# Side-chain changes in a minibinder against an archaeal ACB domain

The target was an ACB domain-containing protein from Archaea: MTLRTKFKLAQRRVWKLPGKPSDKELLELYALFKQATVGDSPTRPTKTGLRERWKWKFWKRLQGISSNEAMTRYCDKVDALMSASA

The starting design was a 91-residue minibinder: SAFEARERARERAQNLFRRALIHPDESVGIAILRRAMRALGVPVPGEDEDEGESEDEISERVIRRMRRLIEEGRSLARIAELLERFGIEAQ

In silico complex, binder last:
Amino acid sequence: MTLRTKFKLAQRRVWKLPGKPSDKELLELYALFKQATVGDSPTRPTKTGLRERWKWKFWKRLQGISSNEAMTRYCDKVDALMSASA
Amino acid sequence: SAFEARERARERAQNLFRRALIHPDESVGIAILRRAMRALGVPVPGEDEDEGESEDEISERVIRRMRRLIEEGRSLARIAELLERFGIEAQ
Repeated sequence: MTLRTKFKLAQRRVWKLPGKPSDKELLELYALFKQATVGDSPTRPTKTGLRERWKWKFWKRLQGISSNEAMTRYCDKVDALMSASA
Repeated sequence: SAFEARERARERAQNLFRRALIHPDESVGIAILRRAMRALGVPVPGEDEDEGESEDEISERVIRRMRRLIEEGRSLARIAELLERFGIEAQ
């Protein structure tokens, strides 16, 4: 199974995560997804609001990470979250 | 107990709502919420003629209304069912 196929499957599995992932865990998944699909964040936030600023802040911390590395980390994180709630 | 079942339903609805809120494609996250509101038969912000509002302002009203529906506690199991179904369908 290719990394890209694993990444697409992981996206669907996020909707089936058991338990209550923390806001931090969900923001980390968001950031990895943006880094994997878009690349580096803008140099400053493009939207207003606290939620949007945290989304940007988590994404910006991944600056320079390659798409393949971000996909790998995303998949590993989803796997860990699926396992932790058993 | 009925209390425990209702609180589990609220928690499930809240968790699914949070997943839509930080969807990596923001328009998809909002579309999931709008679709759920339509299925519930409640007014959806931005589907009336709302002049002068930006897409971002309308999106924030959609978010705020769904949060209020979950806080009010009506149809919690239905909300959770719809959010899960439409979230999966949107991927």

The site comprised helical surfaces bearing target Trp15, Leu26, Leu27 and Tyr30, a loop around target Pro21, and a charged patch of target Lys47, Arg51, Glu52 and Lys55. The binder approached it with its first helix, the following loop and parts of three other helices.

All structures and binding outcomes were computed with a predictive model, and none was measured. Each round altered the current lead and was compared with it. Changes always refer to binder residues.

## 1. Ile22→Leu

Ile22, in the first helix, lay against target Leu26 and Leu27. With leucine, the modelled interaction became much stronger, and this design became the current lead.

Leu22 kept both contacts and also reached target Lys55. Moving the branch point away from the backbone may have improved the nonpolar fit in this setting.

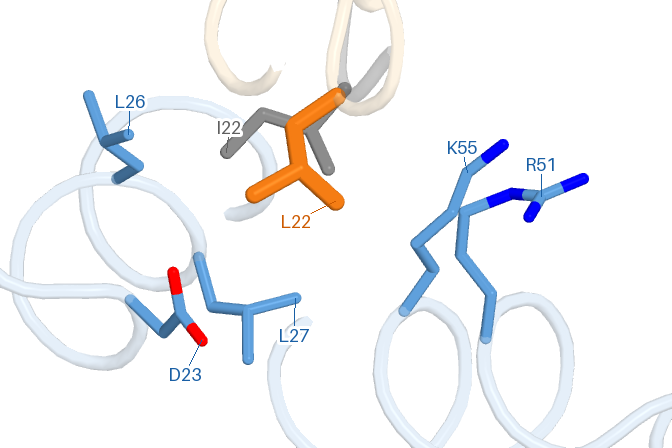
Ile22→Leu near target Leu26, Leu27 and Lys55, with the old side chain gray, the new one orange and target residues blue. Here and below, any dashes link polar atoms that lie close in one sampled model; the text follows the consensus of the predictions, so the two can differ.

## 2. Leu21→Gln + Ile63→Trp + Gly87→Phe + Gln91→Ser

All four residues made only glancing contacts: Leu21 with target Arg51 and Lys55, Ile63 with target Arg51, Gly87 with target Trp15, and the terminal Gln91 with target Gln11, Arg12 and Trp15. The combination scored far below the current lead.

No reliable binding arrangement emerged. Two new aromatic rings may have crowded the interface, but no single change could be blamed.

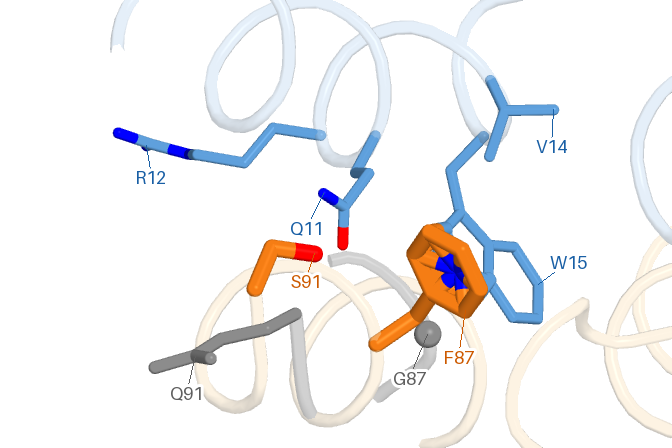
Gln91→Ser and Gly87→Phe beside target Gln11, Arg12, Val14 and Trp15.

## 3. Glu26→Asp

Glu26, in the second helix, formed salt bridges with target Lys47 and Lys55 while lying near the like-charged target Glu52. Aspartate ranked lower.

It retained the bridge to Lys55 but lost that to Lys47. The shorter acid perhaps kept the repulsion from Glu52 with less to offset it.

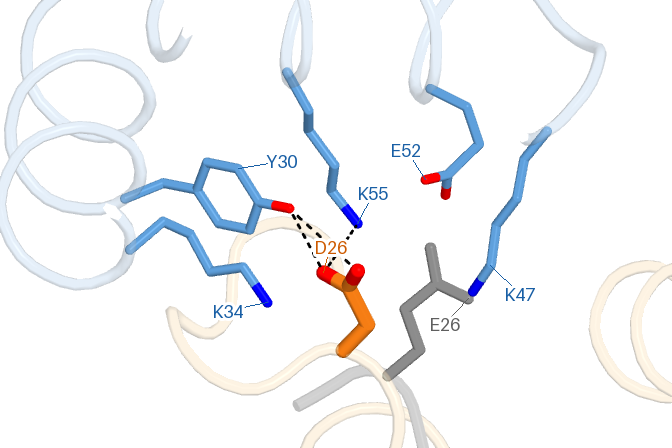
Glu26→Asp among target Lys47, Glu52 and Lys55.

## 4. Arg18→Met

Arg18, in the first helix, was paired by charge with target Asp23. Methionine was predicted to be harmless but brought no gain, so arginine stayed.

Met18 rested on target Asp23 and Leu26. This packing may have compensated for the lost salt bridge.

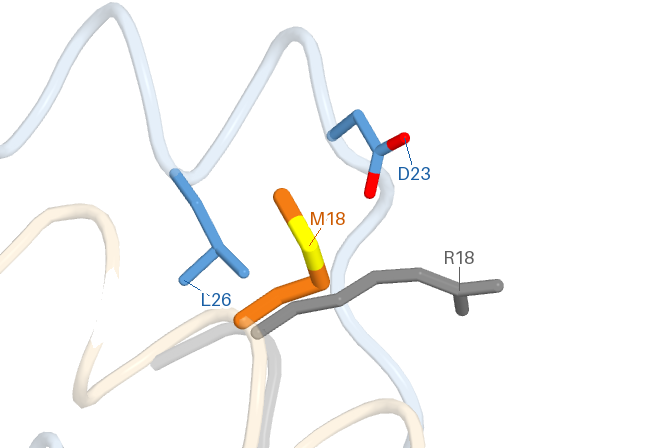
Arg18→Met next to target Asp23 and Leu26.

## 5. Leu21→Phe

Leu21, in the first helix, only brushed target Arg51 and Lys55. The phenylalanine variant was far inferior by the score.

The ring lay against target Arg51, normally a reasonable partner for an aromatic group. The contacts did not explain so large a penalty.

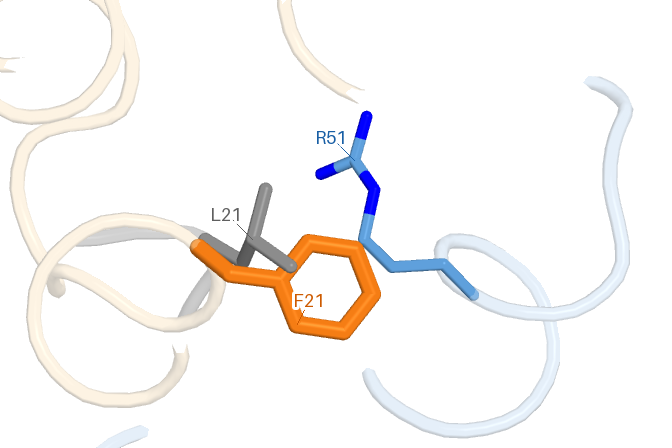
Leu21→Phe beside target Arg51.

## 6. Ile32→Arg

Ile32, in the second helix, pressed against target Trp15. Arginine was predicted to be very harmful.

The model could no longer place the binder with confidence. A long, charged side chain was probably ill suited to this nonpolar contact, and may also have disturbed the binder's own packing.

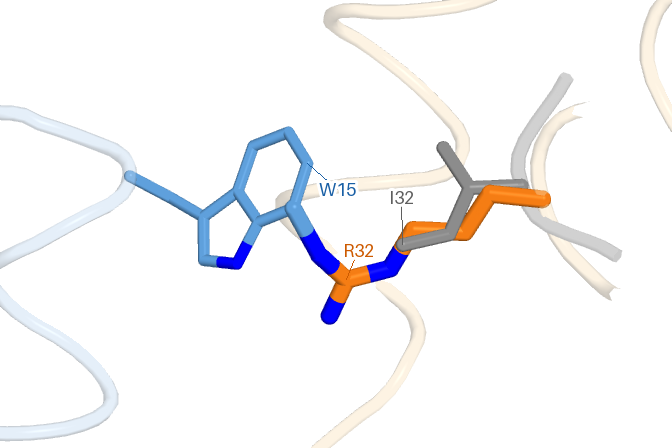
Ile32→Arg next to target Trp15.

## 7. Leu16→His

Leu16 also lay on target Trp15, from the first helix. With histidine, the modelled interaction weakened.

His16 only grazed the indole ring. Binder Arg19 also lost its hydrogen bond to the backbone of target Val14, and binder Glu26 its bridge to target Lys47. A polar ring likely covered the tryptophan less well than leucine had.

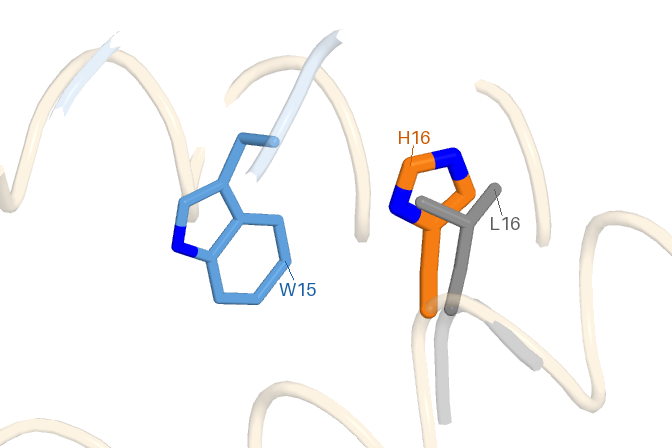
Leu16→His beside target Trp15.

## 8. Arg19→Trp

Arg19, in the first helix, hydrogen-bonded to the backbone of target Val14 and Leu17 and lay against target Trp15, Pro21 and Leu26. Tryptophan ranked level with it and was not adopted.

Trp19 gave up those bonds and packed among target Val14, Trp15, Leu26 and Leu29. Nonpolar contact apparently could substitute for arginine's polar interactions.

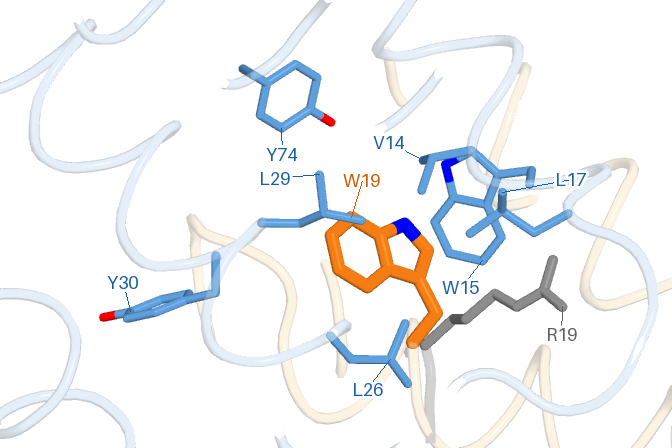
Arg19→Trp among target Val14, Trp15, Leu17, Leu26 and Leu29.

## 9. Leu16→Arg + Ala20→Met + Ile88→Leu + Gln91→Ala

Leu16 sat on target Trp15, which Ala20 touched lightly. In the fourth helix, Ile88 contacted target Lys16 and made a backbone hydrogen bond to target Arg12, while Gln91 skimmed target Gln11, Arg12 and Trp15. The variant ranked far lower.

Met20 packed against the tryptophan, but Arg16 bonded to its backbone instead, and binder Ile32 lost contact with it. Leu88 and Ala91 scarcely reached the target. Disrupted packing around Trp15 was a plausible cause, although the changes were not separated.

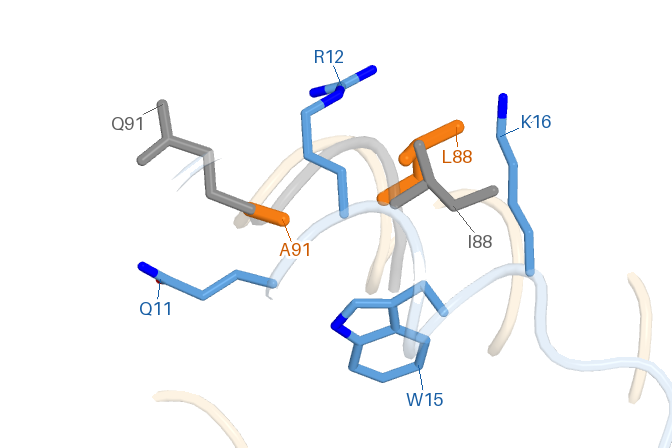
Ile88→Leu and Gln91→Ala near target Gln11, Arg12, Trp15 and Lys16.

## 10. Arg19→Ile

Arg19 still bonded to the backbone of target Val14 and Leu17 and touched target Trp15, Pro21 and Leu26. Isoleucine was far superior by the score and was carried forward with Leu22.

Ile19 nestled against target Val14, Trp15 and Leu26. Binder Asn15 switched its hydrogen bond from the backbone of target Pro21 to that of Gly19, and binder Arg18 gained bonds to the backbone of target Pro21 and Ser22. Since tryptophan had given no gain, compact shape probably mattered as well as hydrophobicity.

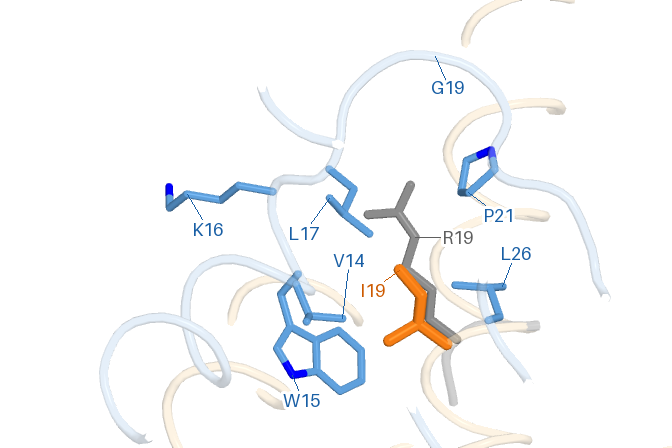
Arg19→Ile among target Val14, Trp15, Leu17, Pro21 and Leu26.

## 11. Asp56→Gly

Asp56, in the third helix, formed a salt bridge with target Lys47. The glycine variant scored about the same, leaving the current lead in place.

Gly56 had no persistent contact with the target. The bridge probably contributed little, as is common for charge pairs exposed to water.

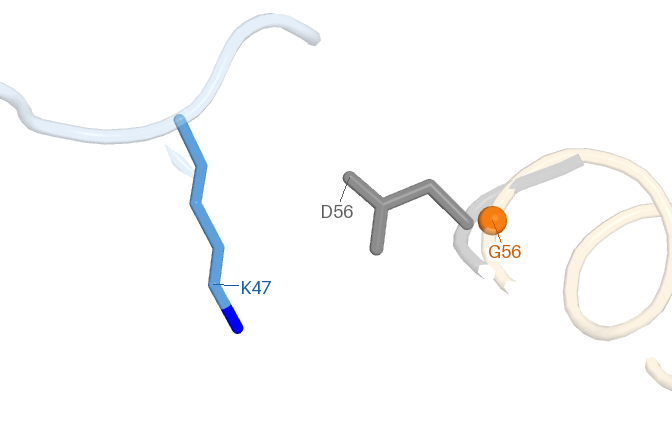
Asp56→Gly near target Lys47.

## 12. Glu26→Ala

In the current lead, Glu26 remained near target Glu52 but no longer showed its salt bridges. Alanine left the modelled interaction essentially unchanged and was not retained.

Ala26 made only slight contact with target Lys55. The acid appeared dispensable by this stage, and any relief of repulsion was too small to register.

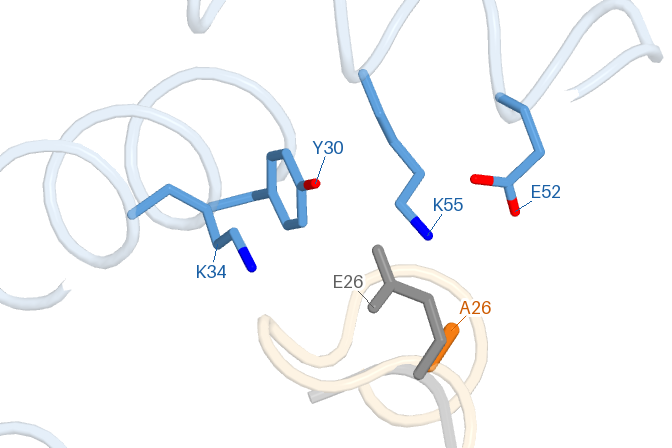
Glu26→Ala near target Tyr30, Lys34, Glu52 and Lys55.

## 13. Leu21→Gln + His23→Phe + Gly87→Glu + Gln91→Asn

Leu21 lightly touched target Arg51 and Lys55, His23 target Trp15 and Tyr30, and Gly87 target Trp15. Gln91 lay against target Gln11 and Arg12. Together, the changes were predicted to be very harmful.

Gln21 remained marginal, and Asn91 kept only the Arg12 contact. Phe23 and Glu87 both packed against target Trp15, while binder Ile88 lost it. Binder Pro24 lost its backbone bond to target Lys34, and binder Glu60 approached the like-charged target Glu52. The new side chains may have displaced better contacts, though their individual effects were unresolved.

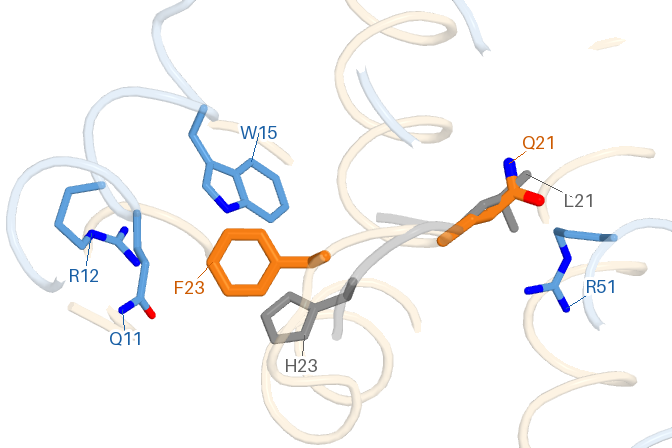
His23→Phe and Leu21→Gln with target Gln11, Arg12, Trp15 and Arg51.

## 14. Arg18→Gln + Ala20→Trp + Leu83→Phe + Gln91→Trp

Arg18 bonded to the backbone of target Pro21 and Ser22, paired with target Asp23 and touched target Leu26. Ala20 packed against target Trp15, which Leu83 of the fourth helix just reached, and Gln91 met target Gln11 and Arg12. The design scored far below the current lead.

Its position on the target was too uncertain to assign contacts. Three added aromatics near Trp15 may have overfilled the site, but the loss of arginine could also have contributed.

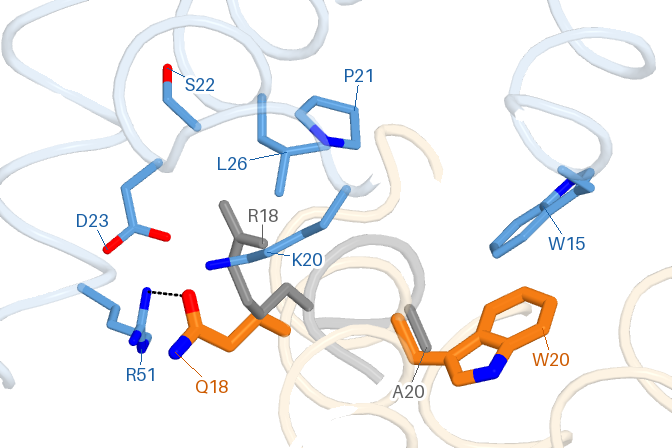
Arg18→Gln and Ala20→Trp near target Trp15, Pro21, Ser22, Asp23 and Leu26.

## 15. Glu60→Ala

Glu60, in the third helix, formed a salt bridge with target Arg51. Alanine was predicted to be neutral and was not carried forward.

Ala60 made no lasting contact. Like binder Asp56, this acid seemed to add little to predicted binding.

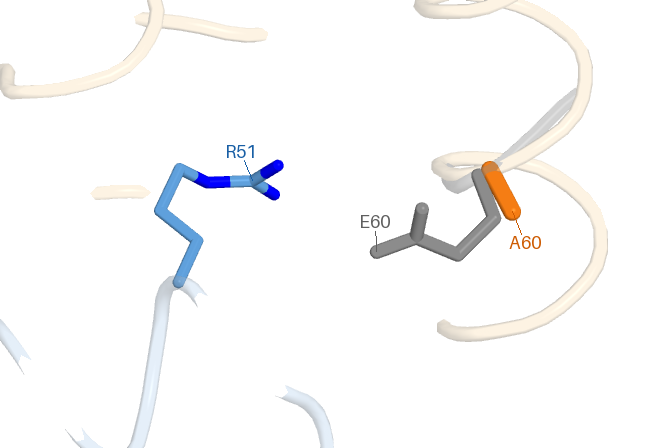
Glu60→Ala near target Arg51.

## 16. Glu84→Leu

Glu84, in the fourth helix, was paired by charge with target Lys16. Leucine ranked about equally, and glutamate was kept.

Leu84 lay against target Trp15, while binder Ile88 lost contact with target Lys16. The gain and losses may have cancelled.

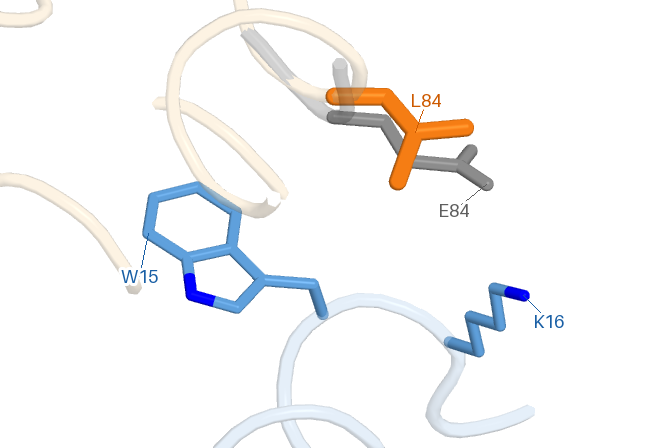
Glu84→Leu beside target Trp15 and Lys16.

## 17. Asn15→Thr + Leu22→Ile + Pro24→Val + Glu26→His

Asn15 hydrogen-bonded to the backbone of target Gly19, and Leu22 touched target Leu26, Leu27 and Lys55. Pro24, in the loop, contacted target Phe33 and made a backbone bond to target Lys34, while Glu26 lay near target Glu52. The combination scored above the current lead and replaced it.

Thr15 packed against target Pro21, Ile22 against target Asp23, Leu26, Leu27 and Arg51, and His26 against target Glu52. The backbone of Val24 bonded to target Lys55, and that of binder Leu21 to target Arg51 and Lys55. The loop region apparently settled into a new fit, although no change could be credited alone. The return of isoleucine suggested that the preference at position 22 might depend on its neighbours.

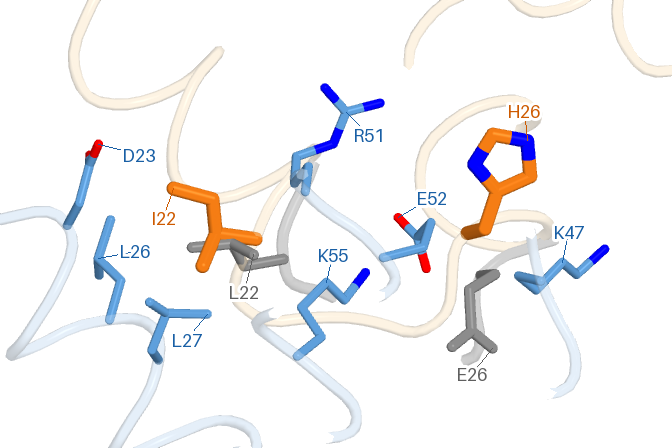
Leu22→Ile and Glu26→His near target Asp23, Leu26, Leu27, Arg51, Glu52 and Lys55.

## 18. Gly87→Leu

Gly87, in the fourth helix, lay at the very edge of target Trp15. Leucine was inferior by the score and was discarded.

Leu87 and binder His23 gained contact with the tryptophan, but binder Ala20 and Ile32 lost it. The added bulk probably displaced existing packing, consistent with the poor scores of the combinations containing Phe87 or Glu87.

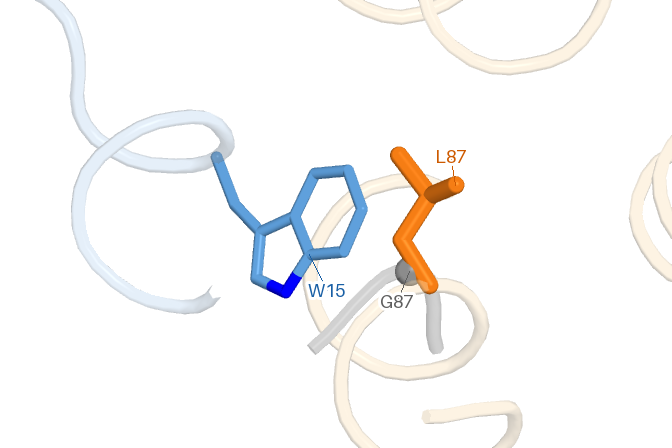
Gly87→Leu beside target Trp15.

## The final design

The best design came from round 17: SAFEARERARERAQTLFRIALIHVDHSVGIAILRRAMRALGVPVPGEDEDEGESEDEISERVIRRMRRLIEEGRSLARIAELLERFGIEAQ

It differed from the start by Asn15→Thr + Arg19→Ile + Pro24→Val + Glu26→His. It ranked far higher than the starting design, and its interface was predicted with confidence.

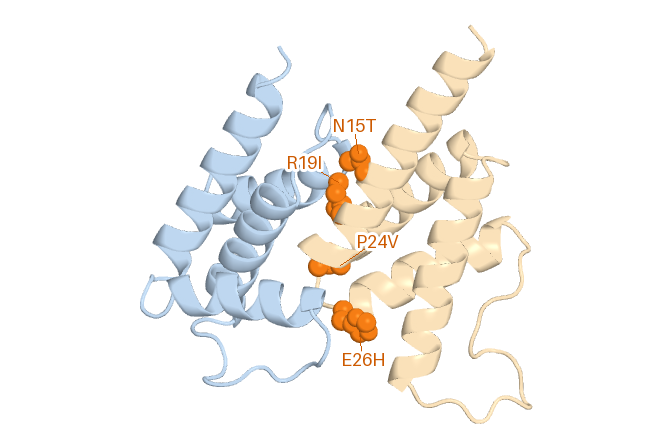
The final complex, with the target pale blue, the binder pale orange and side chains that differ from the start as orange spheres.

## What the predictions favored

The modelled interface centred on target Trp15, enclosed by binder Leu16, Ile19, Ala20, Ile32 and Ile88. The predictions favored a compact hydrophobic residue at binder position 19, between target Val14, Trp15 and Leu26, and aliphatic residues at 16 and 32. Binder position 22 suited leucine or isoleucine against target Leu26 and Leu27, depending on context.

Around this core, binder Arg18 paired with target Asp23, although methionine had served equally well earlier. The backbone at binder positions 21 and 24 engaged target Arg51 and Lys55, an arrangement favored only as part of a combined change. Binder His23 bonded to target Tyr74 and binder Asp25 to target Tyr30 and Lys34, but neither was tested alone. The salt bridges from binder positions 56, 60 and 84 were individually dispensable.

The predictions argued against histidine at binder position 16, arginine at 32, phenylalanine at 21, aspartate at 26 and added bulk at 87. Overall, they favored a close nonpolar fit around target Trp15 over more or larger side chains pressed against it.